The target is a cystatin domain-containing protein from Rhabditomorpha.

Target sequence: MVGGHTEQDPTKKEYTDFAWKAVKGINDQASNNGPYYYVPIKVVKATTQVVAGLSTNLEVLVGESTCKKGELQAHEISASNCQAKEGGSRALYKVNIWEKPWENFEQFNVEKIRDVAANEQI

Starting minibinder sequence: QSAMDQVLASMLQNGFSRSEIVQLGKKARRKYIREYGTFDKAAFYPYALAMYAKELKKRIKKLAAQ

In silico complex, binder last:
Amino acid sequence: MVGGHTEQDPTKKEYTDFAWKAVKGINDQASNNGPYYYVPIKVVKATTQVVAGLSTNLEVLVGESTCKKGELQAHEISASNCQAKEGGSRALYKVNIWEKPWENFEQFNVEKIRDVAANEQI
Amino acid sequence: QSAMDQVLASMLQNGFSRSEIVQLGKKARRKYIREYGTFDKAAFYPYALAMYAKELKKRIKKLAAQ
Repeated sequence: MVGGHTEQDPTKKEYTDFAWKAVKGINDQASNNGPYYYVPIKVVKATTQVVAGLSTNLEVLVGESTCKKGELQAHEISASNCQAKEGGSRALYKVNIWEKPWENFEQFNVEKIRDVAANEQI
Repeated sequence: QSAMDQVLASMLQNGFSRSEIVQLGKKARRKYIREYGTFDKAAFYPYALAMYAKELKKRIKKLAAQ
């Protein structure tokens, strides 16, 4: 029976890479209108499912960075040029990646789960 | 449940990673274009399914020999 969720190691590089791809969509949301880009801090959870291809679901902790909007484009930020600031705002996001590897198809969807307090262990 | 989904689910259950499955698909697509000179999405679907099924069978045979 297909369609079951399988837990995955959230520390795998492929999920960090997905988180950085997803963060453009996160920063494009109207509710994220502050002067600094959000960046991924940590992939907290990863699951996979086979439903009309491959569905990867991540829970990603993101945080306000030191990188100003207007000095970089959202697609230009990466781990090499943009870091989360200490004490900045943080949020937990659900990221879904739907892939059809036989079609070279990849679709991202992002949704905020909640804010995360600066001192919350997550 | 489609035959493609059944094969992909079985591949994951037999130790293939998501990234392995994606790379195999990309390789199959390059091979298809090289062999046929064009890309026909409808014709590629059964070609990819056959390739995935073959790779799965190889893995199951390898695991059974351990």

All structures and binding effects here are model predictions, not experimental findings.

Applied to the starting design, D5A/Y45I is predicted to strongly disfavor binding. Binder D5, in helix 1, lies against target V50 and A52 and hydrogen bonds to the loop backbone at A52 and G53. Alanine cannot make these bonds and only grazes V50 and V51. In binder helix 3, isoleucine keeps little of the contact Y45 has with target W102. New contacts from binder L12 to target T6 and from binder R18 to target Q8 apparently do not compensate. Either replacement could explain the loss, and the starting design remains the incumbent.

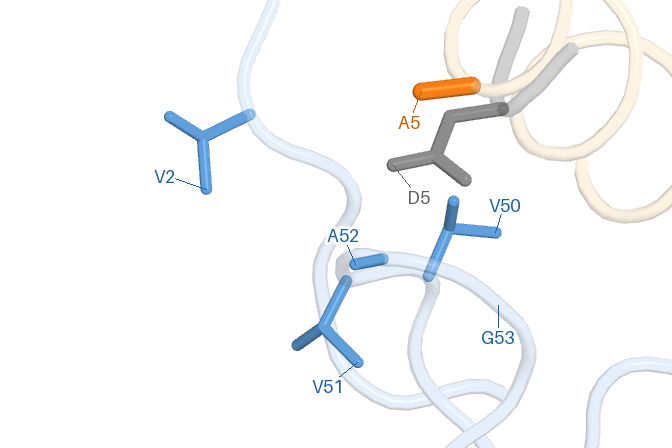
D5A near target V50, V51, A52 and G53, with the old side chain gray, the new one orange and target residues blue. Here and below, any dashes link polar atoms that lie close in one sampled model; the description keeps to bonds found in a majority of the models.

For A9M/Y52M, predicted binding to the target is steady. Binder A9, in helix 1, rests on target V50, and the longer methionine also reaches target M1. Binder position 52, in helix 3, only brushes target P101 with either side chain. Binder L8 picks up target G53, but the added contact brings no evident benefit, and the incumbent stays.

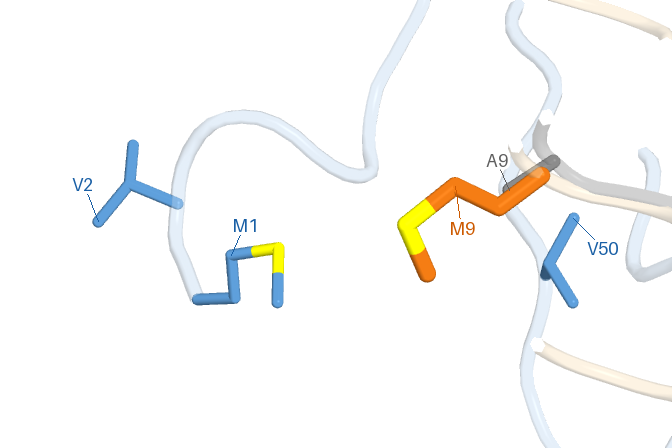
A9M with target M1, V2 and V50.

Following A42E/Y45K, the binder's modelled affinity is maintained relative to the incumbent. Binder position 42, in helix 3, makes no lasting contact before or after. Lysine at 45 lies against target W102 as tyrosine does, probably through its methylene groups, which suggests that an aromatic ring is optional here. Neither replacement is kept.

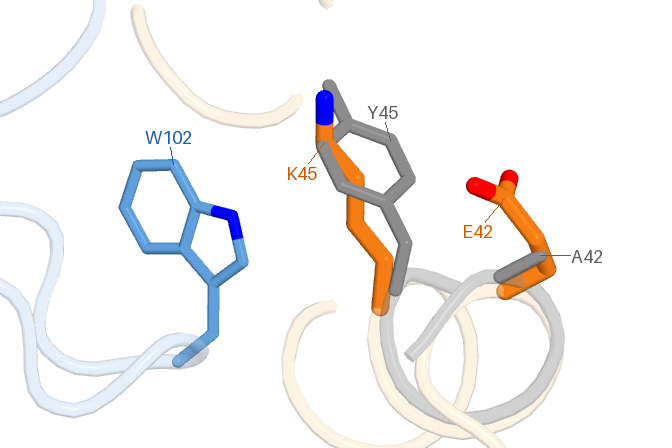
A42E/Y45K with target W102.

In the model, M4A/D5N likely disfavors complex formation by a wide margin. In the incumbent, binder M4 leans on target W102 while binder D5 holds the A52 and G53 backbone. Alanine shortens the first side chain, and asparagine removes the charge of the second, trading an acceptor oxygen for a donor group. The candidate has no reliably placed complex, so the two effects cannot be separated, and it is dropped.

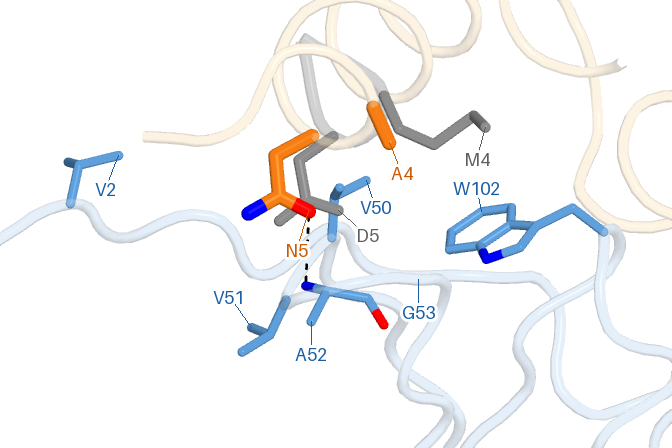
M4A/D5N with target V50, A52, G53 and W102.

Applied to the incumbent, K41M is predicted to be binding-neutral. Binder K41, in helix 3, lies against target E103 and forms a salt bridge with it. Methionine gives up the charge pair but touches both W102 and E103, and binder V22 gains contact with target P101. The salt bridge may be worth little, or the new packing may offset its loss. K41 stays.

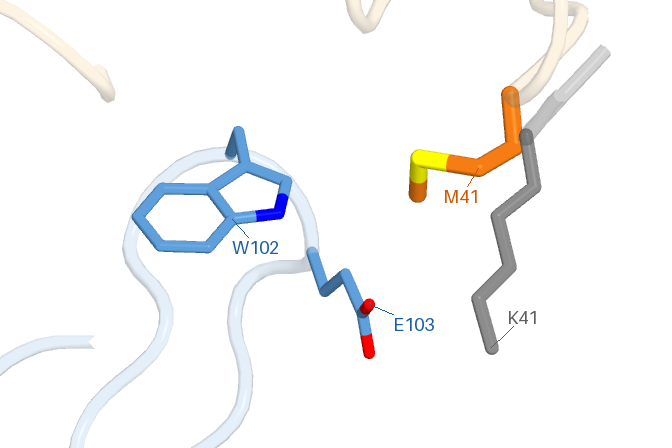
K41M with target W102 and E103.

For L12K, computed binding to the target is higher. Binder L12, in helix 1, makes only glancing contact with target V50 and L54. Lysine lies along V50 and hydrogen bonds to target T6 in a loop and T48 in a strand. A long side chain with a polar tip plausibly suits this spot, where a nonpolar surface borders threonines. This candidate becomes the incumbent.

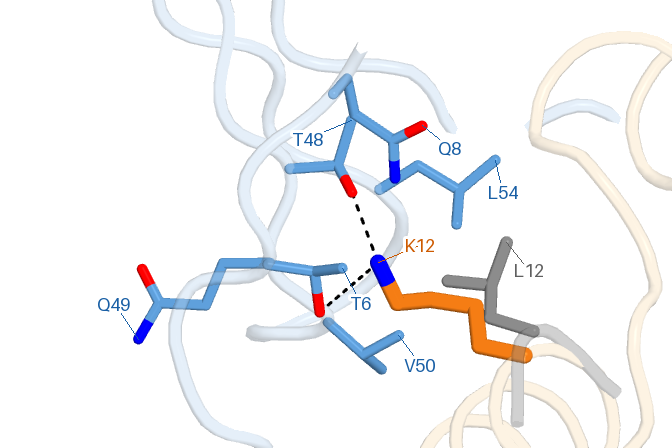
L12K with target T6, T48, V50 and L54.

With the L12K incumbent as reference, predicted affinity following Q1M is maintained. The binder's first residue sits in a loop and rests against target V2 as either glutamine or methionine. Making this terminal contact more hydrophobic appears to add nothing, and Q1 stays.

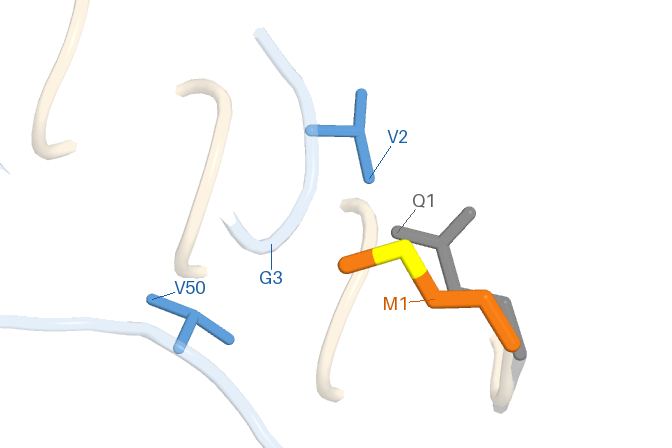
Q1M with target V2, G3 and V50.

D5L/R29S likely disfavors complex formation in the model, and strongly so. Leucine at binder position 5 still touches target V50 and A52 but cannot hydrogen bond to the loop backbone. In binder helix 2, R29 lies against target N104, whereas serine has no lasting partner. Binder A9 also loses target V50, while binder A48 gains W102. The result fits a need for the aspartate's hydrogen bonds, though R29S may share the blame. The incumbent is unchanged.

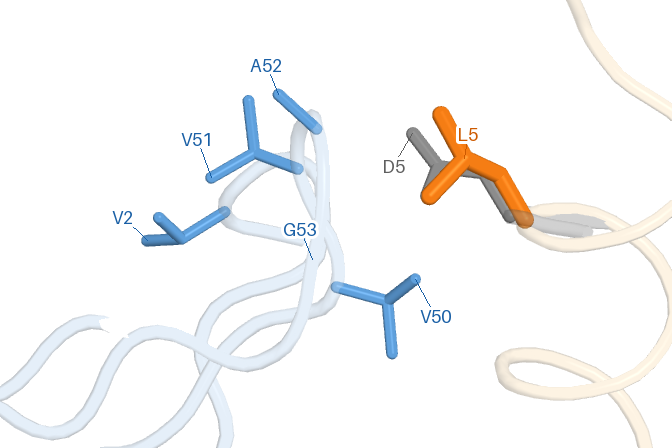
D5L with target V50, V51, A52 and G53.

Applied to the incumbent, G25A/Y45E is predicted to favor binding. Binder G25, in helix 2, scarcely reaches target P101, while alanine sets a methyl group against the proline ring and is generally a better helix former. Binder R29 also gains a hydrogen bond to the P101 backbone. Glutamate at binder position 45 keeps the contact with target W102 but brings a like charge close to target E103. The changes around P101 are the more obvious explanation, although this candidate cannot divide the credit. Both replacements join L12K in the new incumbent.

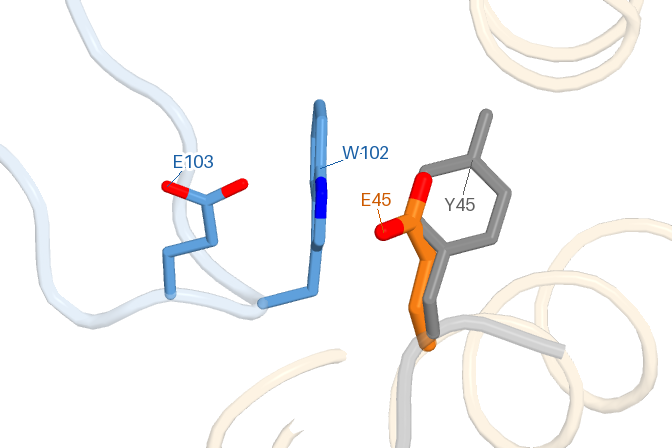
Y45E with target W102 and E103.

For D5S/L8W, predicted binding to the target is much lower. Binder L8, in helix 1, fits among target V50, G53 and W102, where tryptophan may be too bulky. Serine at binder position 5 is shorter than aspartate and uncharged, so it may hold the A52 and G53 backbone poorly. Both explanations are inferences, since the model finds no dependable arrangement for the complex. The candidate is set aside.

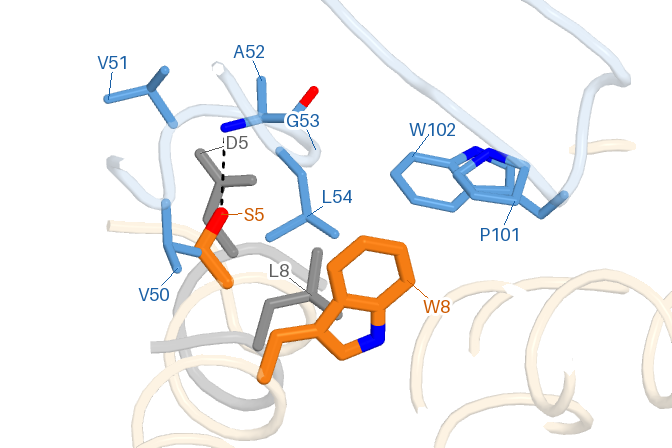
D5S/L8W with target V50, A52, G53 and W102.

Modelled affinity following K12L/A50R is maintained relative to the incumbent. Returning binder position 12 to leucine removes the hydrogen bonds to target T6 and T48 and leaves only light contact with T48, V50 and L54. Binder position 50, in helix 3, has no stable contact as alanine or arginine. Given the earlier gain from L12K, the contacts do not explain this result. The lysine's benefit may depend on the rest of the binder, or A50R may compensate indirectly. The incumbent keeps K12 and A50.

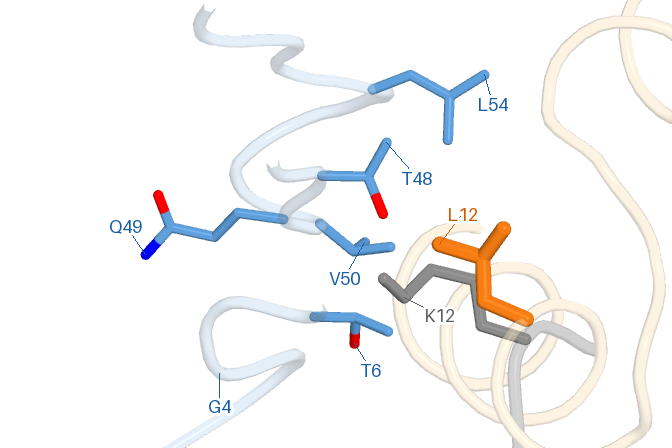
K12L with target T6, T48, V50 and L54.

According to the model, R29L likely disfavors complex formation to a large degree. In the incumbent, binder R29 hydrogen bonds to the backbone of target P101 and W102. Arginine is well suited to donating to exposed carbonyls, and leucine has no side-chain donor. No trustworthy binding geometry emerges for the candidate. As a lone replacement, this shows that position 29 matters, probably through those bonds, and R29 is retained.

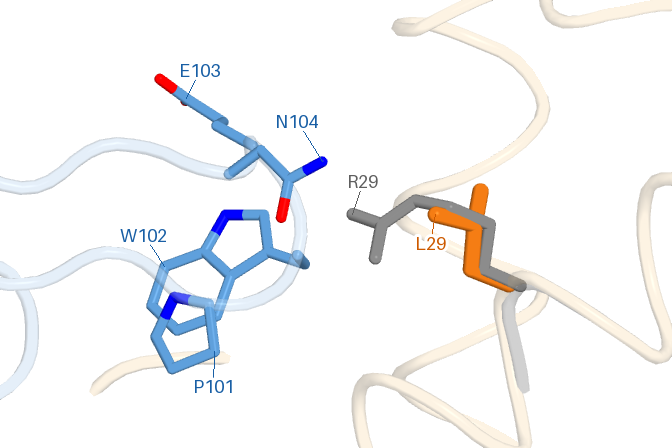
R29L laid onto the earlier design's pose, with target P101, W102, E103 and N104.

Applied to the incumbent, K27E is computed to be binding-neutral. Binder position 27, in helix 2, has no persistent target contact with either side chain, which probably explains why reversing its charge is tolerated. The replacement is not carried forward.

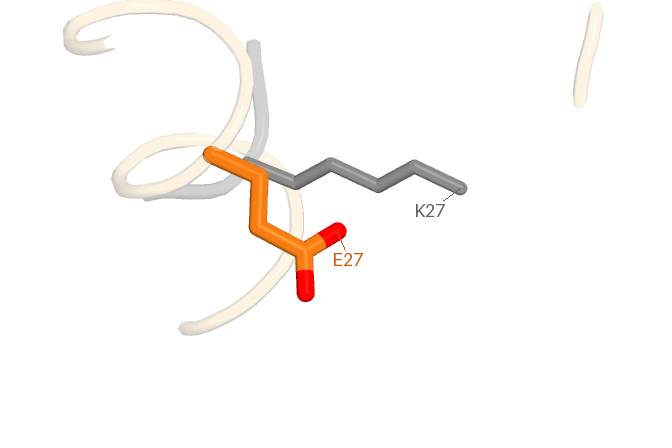
K27E, with no target residue close enough to be drawn.

For S10G, predicted binding to the target is steady. Binder position 10, in helix 1, does not engage the target as serine or glycine. Glycine tends to loosen a helix, and neighboring binder A9 loses its contact with target V50, but there is no evident cost. The incumbent stands.

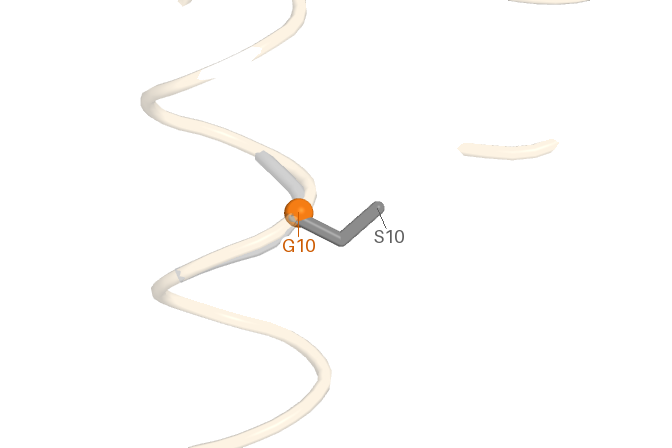
S10G, with no target residue near enough to be shown.

Against the incumbent, computed affinity following E45F is maintained. Phenylalanine at binder position 45 lies on target W102, as glutamate does, and removes the like charge beside target E103. That this brings no gain suggests the repulsion is mild. It also points to G25A as the likelier source of the gain from G25A/Y45E, though G25A is not tested alone. E45 stays.

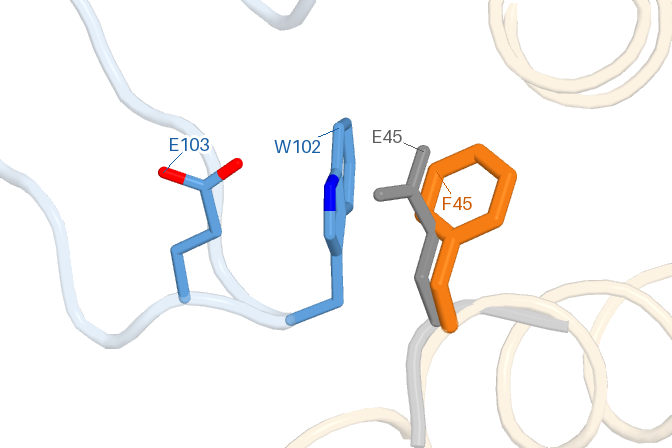
E45F with target W102 and E103.

In the prediction, S19E/A48R likely disfavors complex formation by a large amount. Binder S19, in helix 2, sits just within reach of target E14, so glutamate could bring two negative charges together. Binder A48, in helix 3, lightly touches target W102 and may lack room for arginine. The model cannot place the candidate with confidence, leaving both explanations open, and neither replacement is kept.

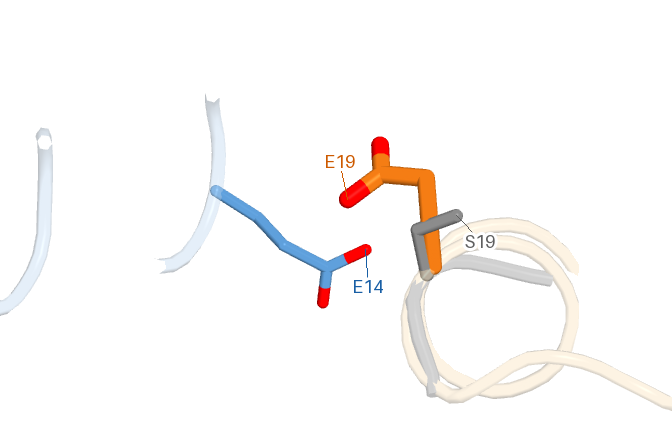
S19E laid onto the earlier design's pose, with target E14.

Applied to the incumbent, R18Q is predicted to sharply disfavor binding. Binder R18, in helix 2, forms salt bridges with target E14 in a helix and E99 in a strand, and lies against F18 and E99. Glutamine is shorter and neutral, and the candidate has no reliable bound structure. This lone replacement suggests that the acidic patch calls for a long, positively charged side chain. R18 is retained.

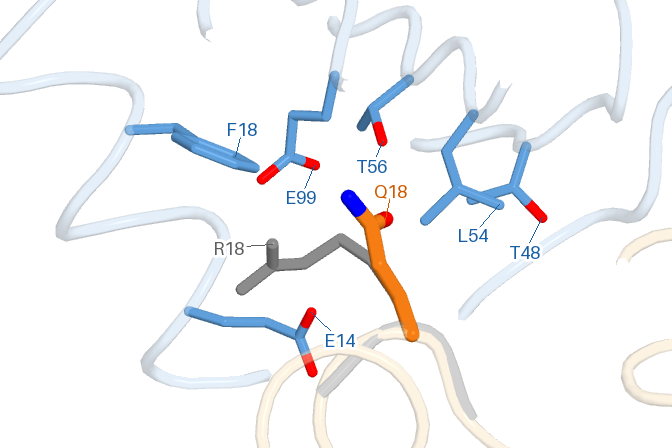
R18Q laid onto the earlier design's pose, with target E14, F18 and E99.

The best design overall is the incumbent carrying L12K/G25A/Y45E. It is predicted to bind far better than the starting design, and its interface is modelled with confidence.

Final sequence: QSAMDQVLASMKQNGFSRSEIVQLAKKARRKYIREYGTFDKAAFEPYALAMYAKELKKRIKKLAAQ

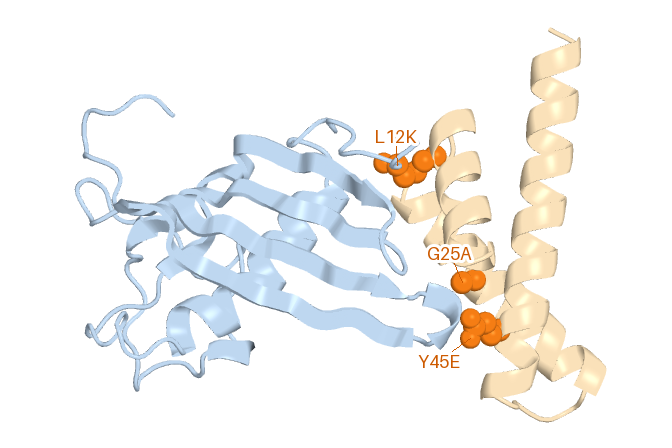
The final complex, with the target pale blue, the binder pale orange and side chains that differ from the start as orange spheres.

The predictions favor a binder that combines polar anchors with close nonpolar packing. The best-supported anchors are binder R18, paired with target E14 and E99, and binder R29, bonded to the backbone of target P101 and W102. A single uncharged replacement at either causes a large predicted loss. Aspartate is favored at binder position 5, against the target's A52 and G53 backbone. Every candidate that replaces it fares far worse, although each also carries a second replacement.

The nonpolar contacts center on target W102, V50 and P101. Binder M4, L8 and F44 lie against W102, L8 and A9 against V50, and V22 and A25 against P101, while binder I21 covers target L54. Several of these are never replaced, so their importance is inferred from structure. The predictions lean toward alanine over glycine at binder position 25 and, with mixed evidence, toward lysine at 12 to reach target T6 and T48.

Binder position 45 accepts tyrosine, phenylalanine, lysine or glutamate against target W102, and positions 1, 9, 10, 27, 41, 42, 50 and 52 tolerate the replacements tried. The predictions argue most clearly against removing either arginine or the aspartate. On the weaker evidence of paired replacements, they also caution against shortening binder M4, adding bulk at binder positions 8 or 48, and placing an acid at binder position 19 beside target E14.